The target is an HTH tetR-type domain-containing protein from Betaproteobacteria. Its binding site is a mostly helical surface with an adjoining loop, and the binder is a 66-residue minibinder.

Target sequence: MPTKTAKAVARTEQVLKVAYPDDRAETKRLILAQALSAFNARGIEATTIDDLRAASGQSVGTIYHHFKNKEGVVAALLFAAVDDQSRAIAARIGGLEDSHAVVDALITAYVEWITEHPDLARFYFIAREVVAGGPFGDELRARMATRYGPIDACFARDVKYGRVMPLPEELIPALVLGAAEWYSRSWLAGRRLASPADRGAILAEAAWRSIARHI

Starting binder sequence: MLTEEEAESYAAYLESKIKSNAEKIEDVIKNNDSDDPSAQARLKYLGYRLRRAAFYLDYVLSDDDD

Computed backbone of the complex, before any changes:
């Protein structure tokens, strides 16, 4: 019978298989799975390439071949998580054209993903800050930005027709995602809270109210 | 519908963002090789921001019902 740990490992392996599907990427996926565990246990700064060698059973040369350096390992793992999260969000949004429904779908998919992938989510929140300041920061910003492009049509229309406030662009992520992210980080840190998925409806409604024009 | 004042103010904001992103795009093109992956990623991000601002501006300025 699979344990909670075995189920979590299988979920991570599935995310990595989707991100790096080539049969020849099996070693790459193995290194990344072991890197996730090491980064969550010790933090990114304290984890060395030698720790990854020891954990994965792969030589330093092999790790270098696939990733060049630790920053490359961190980025490859983060992008796998970001892309999987983006697929979950896109699937929930589908062809919705109502801004309220889109925000509800976005927040619901976001917090469900975190609840289903706590190890990846824990890494994701830490790694975003590290990668943003490093050589892969532009690629991270591009991946994050294009995730939300499909919803701009309904938001732009609703701004024109007064359903959504005409806000500076930098405030939208803070208002829409901010509460869900703060709550999720608290839950991931081990606080005794209901899961983010269990609070999804409340978090989604709060996100909508933060940008909606009041009647 | 936005009020006339709100539409004017938001259009001015969007125009400022378009100008700022266009200037950053020019800088990246001028100072980087066209096949540099980091430069390509930065252009993709800046292009999205410029396109988004232009898209919102088109809605704010359009009168497609009348």
């Amino acid at each position: 019978m699979p344990t909670k740990t075995a189920k979590a490992v299988a979920r991570t392996e599935q995310v990595l298989k989707v991100a790096y599907p080539d049969d020849r990427a099996e070693t790459k996926r193995l290194i990344l799975a072991q890197a996730l565990s090491a980064f969550n246990a010790r933090g990114i700064e304290a984890t060395t390439i030698d720790d990854l060698r020891a954990a994965s059973g792969q030589s330093v040369g092999t790790i270098y071949h696939h990733f060049k350096n630790k920053e490359g390992v961190v980025a490859a793992l983060l992008f796998a998580a970001v892309d999987d999260q983006s697929r979950a969000i896109a699937a929930r949004i589908g062809g919705l054209e109502d801004s309220h429904a889109v925000v509800d779908a976005l927040i619901t998919a976001y917090v469900e993903w975190i609840t289903e992938h706590p190890d990846l989510a824990r890494f994701y929140f830490i790694a975003r800050e590290v990668v943003a300041g490093g050589p892969f920061g532009d690629e991270l910003r591009a991946r994050m930005a294009t995730r939300y492009g499909p919803i701009d049509a309904c938001f732009a229309r609703d701004v024109k027709y007064g359903r959504v406030m005409p806000l500076p662009e930098e405030l939208i992520p803070a208002l829409v995602l901010g509460a869900a992210e703060w709550y999720s980080r608290s839950w991931l840190a081990g606080r005794r809270l209901a899961s983010p998925a269990d609070r999804g409806a409340i978090l989604a409604e709060a996100a909508w109210r933060s940008i909606a024009r009041h009647i | 519908m936005l009020t006339e004042e709100e539409a004017e103010s938001y259009a001015a904001y969007l125009e400022s963002k378009i100008k700022s992103n266009a200037e950053k795009i020019e800088d990246v093109i001028k100072n980087n090789d066209s096949d540099d992956p980091s430069a390509q990623a930065r252009l993709k991000y800046l292009g999205y921001r410029l396109r988004r601002a232009a898209f919102y501006l088109d809605y704010v300025l359009s009168d497609d019902d009348d």

The binder's second helix lies along the target from D138 to K160, where small alanines alternate with charged side chains. Its N-terminus and first helix meet the target around V159 to Y161 and P166 to E169. Every structure and outcome here comes from prediction rather than from experiment. Each variant is built on the running best, which at first is the starting design.

## A41E and R52H

What happens when the second helix takes A41E and R52H? Predicted affinity decreases. H52 hydrogen bonds to target D152 but lacks the arginine's salt bridges to D152 and E169. E41 puts an acid beside target D138 and loses the alanine's contact with E139. Both changes plausibly suit this acidic surface less well.

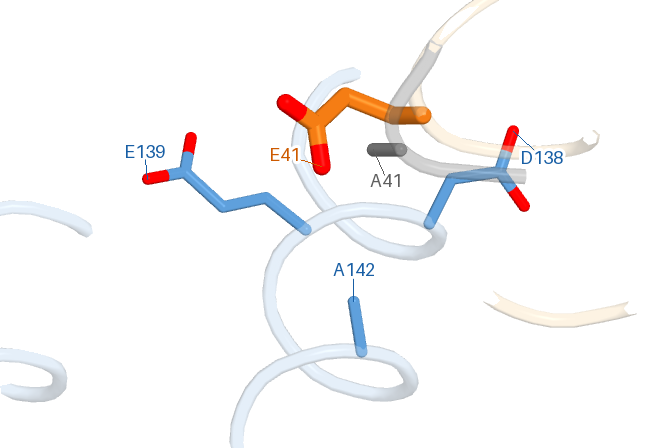
A41E near target D138, E139 and A142, with the old side chain in gray, the new one in orange and target residues in blue. Each close-up shows one of several predicted models, with close polar atoms joined by dashes; the description keeps to bonds found in a majority of the models.

## E6Q, Y10N and Y56Q

How does the binder fare with the amides E6Q, Y10N and Y56Q? The modelled interaction gets far weaker. In the running best, E6 pairs with target R213, Y10 rests on target V159 and P166, and Y56 covers target D152, F155 and A156. The variant cannot be placed reliably, so its contacts cannot tell us which loss matters most.

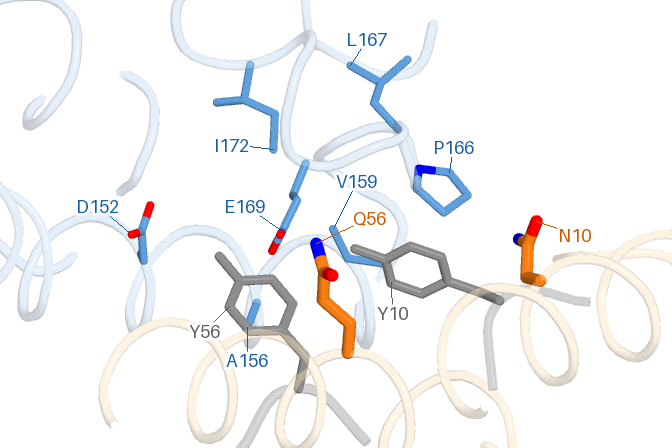
Y56Q and Y10N, shown with target D152, A156, V159, P166 and L167.

## M1S, Y10F and D64F

What do M1S, Y10F and D64F do together? The variant is predicted to bind more weakly. In the first helix, F10 still sits against target V159 and P166, but it has no hydroxyl to bond with the backbone of target L167. At the binder's ends, S1 keeps a backbone hydrogen bond to target Y161 without methionine's packing, and F64 gives up a salt bridge to target K160. Any of these losses could contribute.

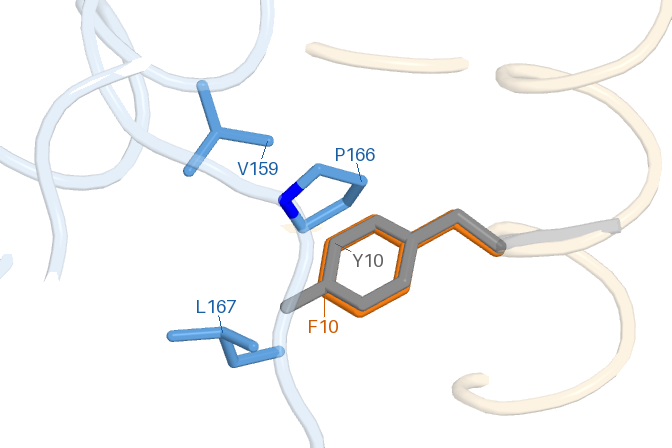
Y10F beside target V159, P166 and L167.

## Y56M, Y59L and D64W

How does the C-terminal region respond to Y56M, Y59L and D64W? The combination is predicted to be damaging. M56 and L59 still touch target A156, but M56 trades target D152 and F155 for V159, and L59 no longer reaches target R157. W64 replaces the salt bridge to target K160 with packing. Broad tyrosine rings may cover this helix better, though the substitutions cannot be judged separately.

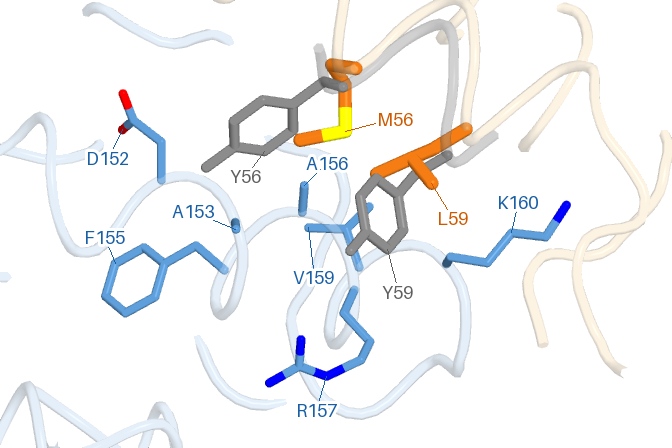
Y56M and Y59L along target D152, F155, A156, R157, V159 and K160.

## K17R, Y48A and Y59E

What follows from K17R, Y48A and Y59E? The set is predicted to be tolerated, with about the same result, and is not kept. A48 loses tyrosine's hydrogen bond to target D152 and most of its packing. Meanwhile R17, in the first helix, gains a salt bridge to target E169, and E59 preserves contact with target A156, R157 and K160. Gains and losses may cancel.

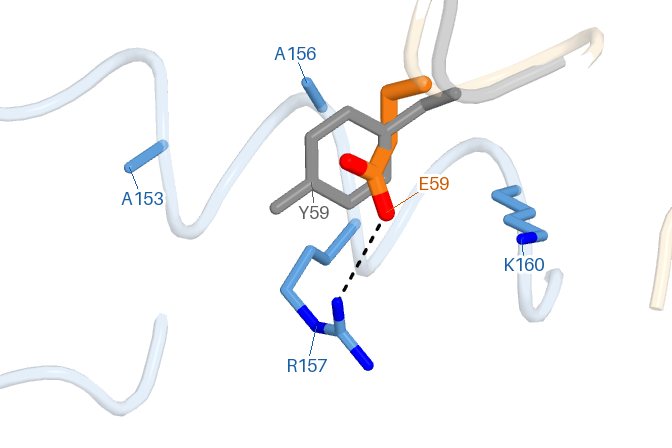
Y59E facing target A153, A156, R157 and K160.

## R42Q and R52L

What if R42Q and R52L neutralize two arginines of the second helix? The modelled interaction gets weaker. Q42 stays against target D138 and adds a hydrogen bond, while L52 touches target D152 but cannot form salt bridges with it or E169. That makes position 52 the likelier cause.

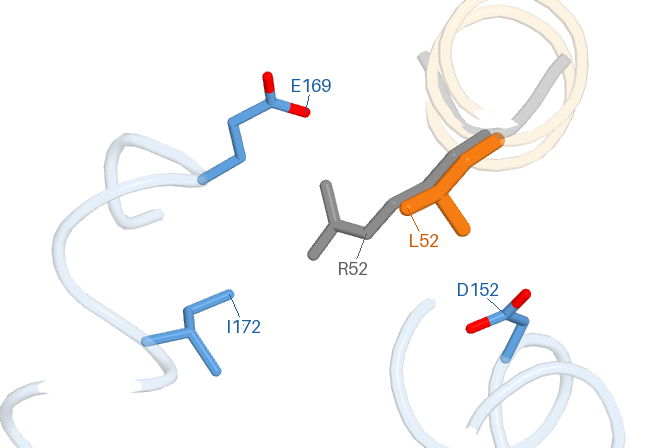
R52L with target D152, E169 and I172.

## Y13Q

Does Y13Q, alone in the first helix, make a difference? Predicted affinity decreases. Y13 lies against target P168 and hydrogen bonds to the backbone of E169, whereas glutamine only grazes the proline. The ring probably both covers the proline and positions the hydroxyl. A new salt bridge from binder K17 to target E170 does not make up the loss.

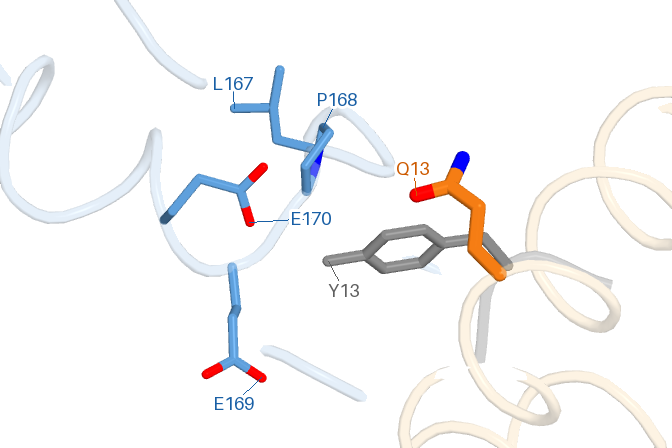
Y13Q next to target L167, P168, E169 and E170.

## R52K, Y56W and D64K

How do R52K, Y56W and D64K compare with the running best? This variant is predicted to bind more weakly. K52 keeps the positive charge but not the salt bridges to target D152 and E169, suggesting that arginine's reach and shape matter. W56 shifts from target D152 toward V159, and K64 puts a like charge near target K160, where aspartate forms a salt bridge.

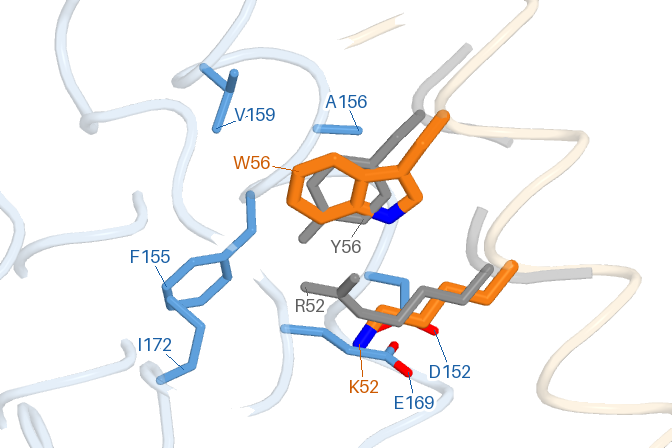
Y56W and R52K among target D152, F155, A156, V159 and E169.

## Y10V

What does Y10V do by itself? Predicted affinity decreases sharply, and no dependable bound arrangement emerges. Y10 spans target V159 and P166 and hydrogen bonds to the backbone of L167. Valine is hydrophobic but short and has no hydroxyl, so the result suggests that this tyrosine anchors the first helix to the target loop.

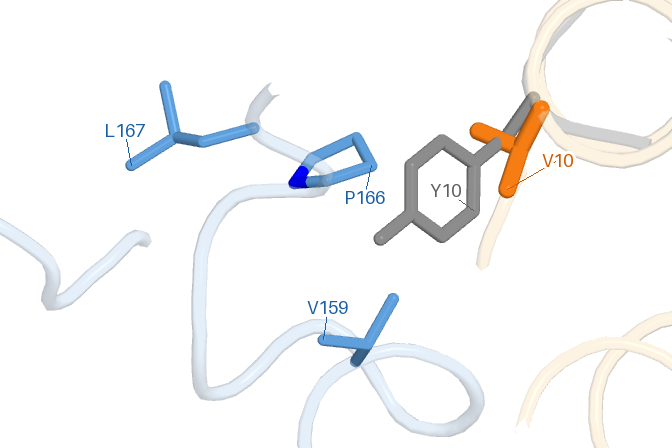
Y10V with target V159, P166 and L167.

## R52M

What comes of R52M, a long but uncharged replacement? The substitution is predicted to be damaging. Methionine still touches target D152, but the salt bridges to D152 and E169 disappear, and binder Y48 and Y56 each lose some packing. With position 52 now isolated, arginine appears to suit this acidic patch in a way that length alone cannot match.

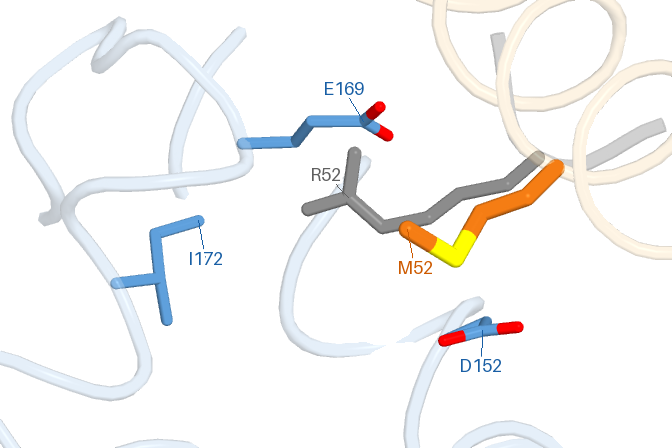
R52M near target D152, E169 and I172.

## L2F, Y10F and Y13L

Where do the hydrophobic substitutions L2F, Y10F and Y13L lead? The binder is predicted to bind far more weakly, and its position on the target becomes uncertain. In the running best, L2 nestles among target V159, K160 and P166, while both tyrosines hydrogen bond to the target backbone. Removing their hydroxyls while enlarging residue 2 may unsettle this whole patch.

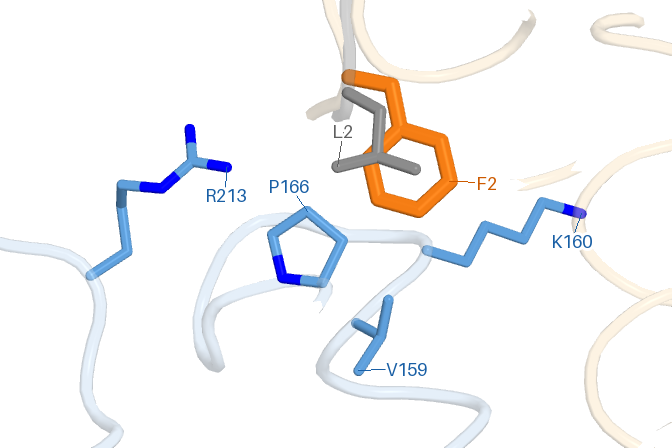
L2F near target V159, K160, P166 and R213, with the variant laid onto the earlier design's pose.

## K17E and Y56I

What is the effect of pairing K17E with Y56I? The modelled interaction gets weaker. K17 only brushes target E169 and E170, but E17 brings a negative charge close to E169. I56 keeps contact with target A156 and loses D152 and F155. Repulsion, reduced coverage or both could be responsible.

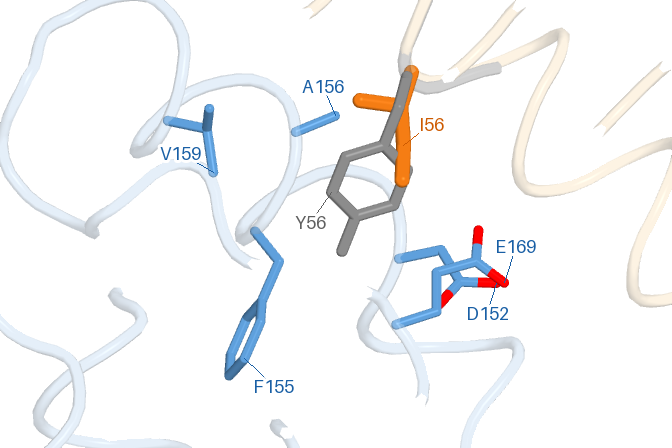
Y56I opposite target D152, F155, A156 and V159.

## I29K

Does I29K, in the first helix, change anything? Predicted affinity increases, and this variant becomes the running best. Neither isoleucine nor lysine makes lasting contact with the target. Elsewhere, binder Y48 gains packing with target T146 and binder D64 a hydrogen bond to target Y161, but the contacts do not explain how the substitution helps.

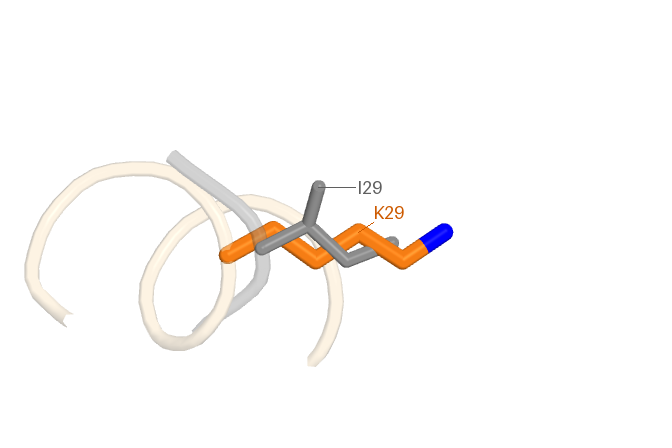
I29K, with no target residue close enough to be drawn.

## R49L

With K29 in place, what does R49L do in the second helix? Predicted affinity is essentially unchanged, and the running best keeps R49. Leucine gives up the salt bridge to target E169, and the links from binder R52 to target D152 (a salt bridge) and binder D64 to target Y161 also lapse. Apparently not every charge pair is essential.

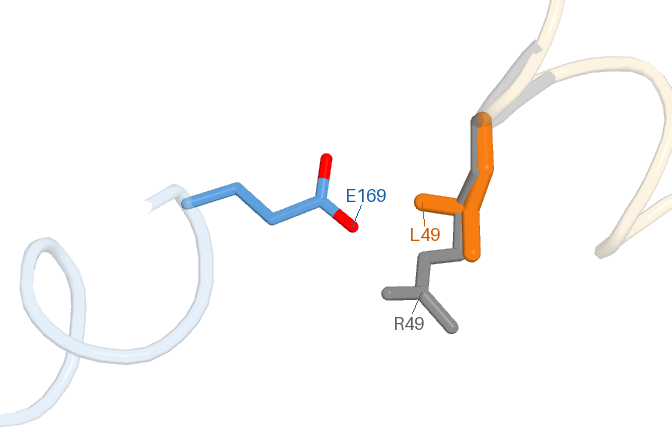
R49L beside target E169.

## A41Y and K44I

How do A41Y and K44I play out near the beginning of the second helix? They are predicted to be advantageous, and both join K29 in the running best. Y41 retains alanine's contacts with target D138 and E139, extends to A142 and hydrogen bonds to E139. I44 rests on target A142 as lysine does, perhaps offering a better nonpolar match. The new contacts belong to Y41, but neither substitution is tested alone.

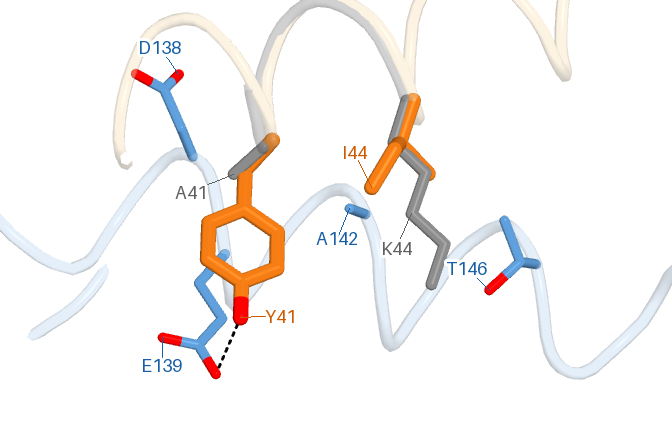
A41Y and K44I over target D138, E139, A142 and T146.

## V28I, L46Y and F55I

What happens on adding V28I, L46Y and F55I? The variant is predicted to bind more tightly and becomes the running best. Positions 28 and 46 have no stable target contact before or after. I55 keeps phenylalanine's contacts with target D152 and A153 but leaves A156, while binder Y48 and Y59 gain packing against target D152 and A153, respectively. The smaller residue may let its neighbors settle closer, though indirect effects of the other substitutions are also possible.

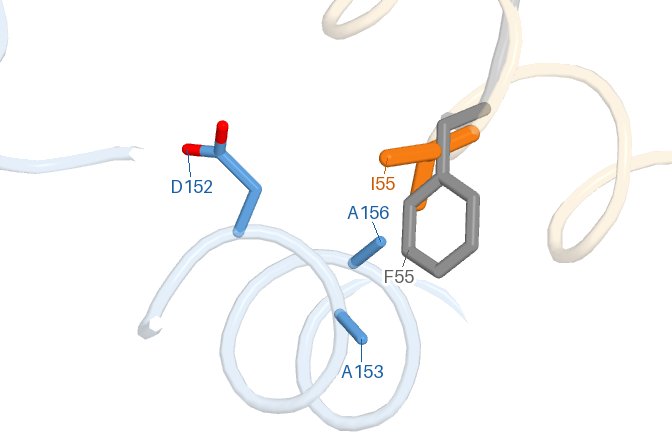
F55I against target D152, A153 and A156.

## The resulting design

The overall best carries V28I, I29K, A41Y, K44I, L46Y and F55I. It is predicted to bind far more tightly than the starting design, with a confidently modelled interface.

Final binder sequence: MLTEEEAESYAAYLESKIKSNAEKIEDIKKNNDSDDPSAQYRLIYYGYRLRRAAIYLDYVLSDDDD

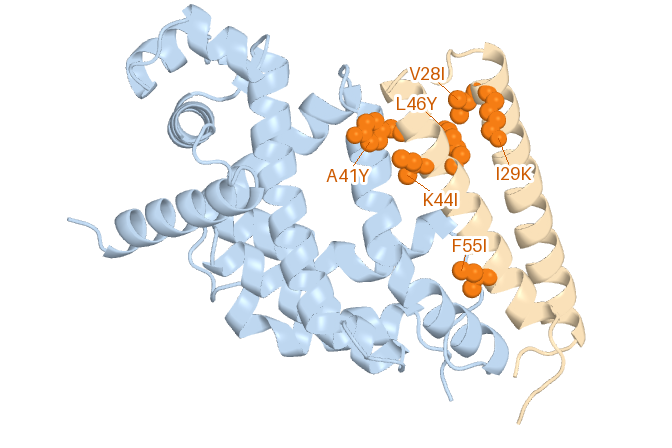
The final complex, with the target in pale blue, the binder in pale orange and side chains that differ from the start as orange spheres.

## What this target wants

At the target's P166 to E169 stretch, the predictions favor tyrosines at binder positions 10 and 13, each covering a proline and hydrogen bonding to the backbone. Single substitutions support both, most strongly Y10. Binder M1, L2 and E6 add nearby contacts, though their individual worth is untested.

Along the second helix, the predictions favor arginine at 52, facing target D152. Every variant with histidine, leucine, lysine or methionine there fares worse. So does every variant replacing Y56, although always alongside other changes. Tyrosine at 41 and isoleucine at 44 are favored as a pair over target D138 to A142, as is isoleucine at 55 together with I28 and Y46. Away from the interface, lysine is preferred to isoleucine at 29. Positions 48, 49 and 59 show some room for variation.

The predictions argue against shortening the first helix's interface tyrosines or replacing R52. More tentatively, they also discourage removing those tyrosines' hydroxyls or putting acids at binder positions 17 and 41, next to the target's own.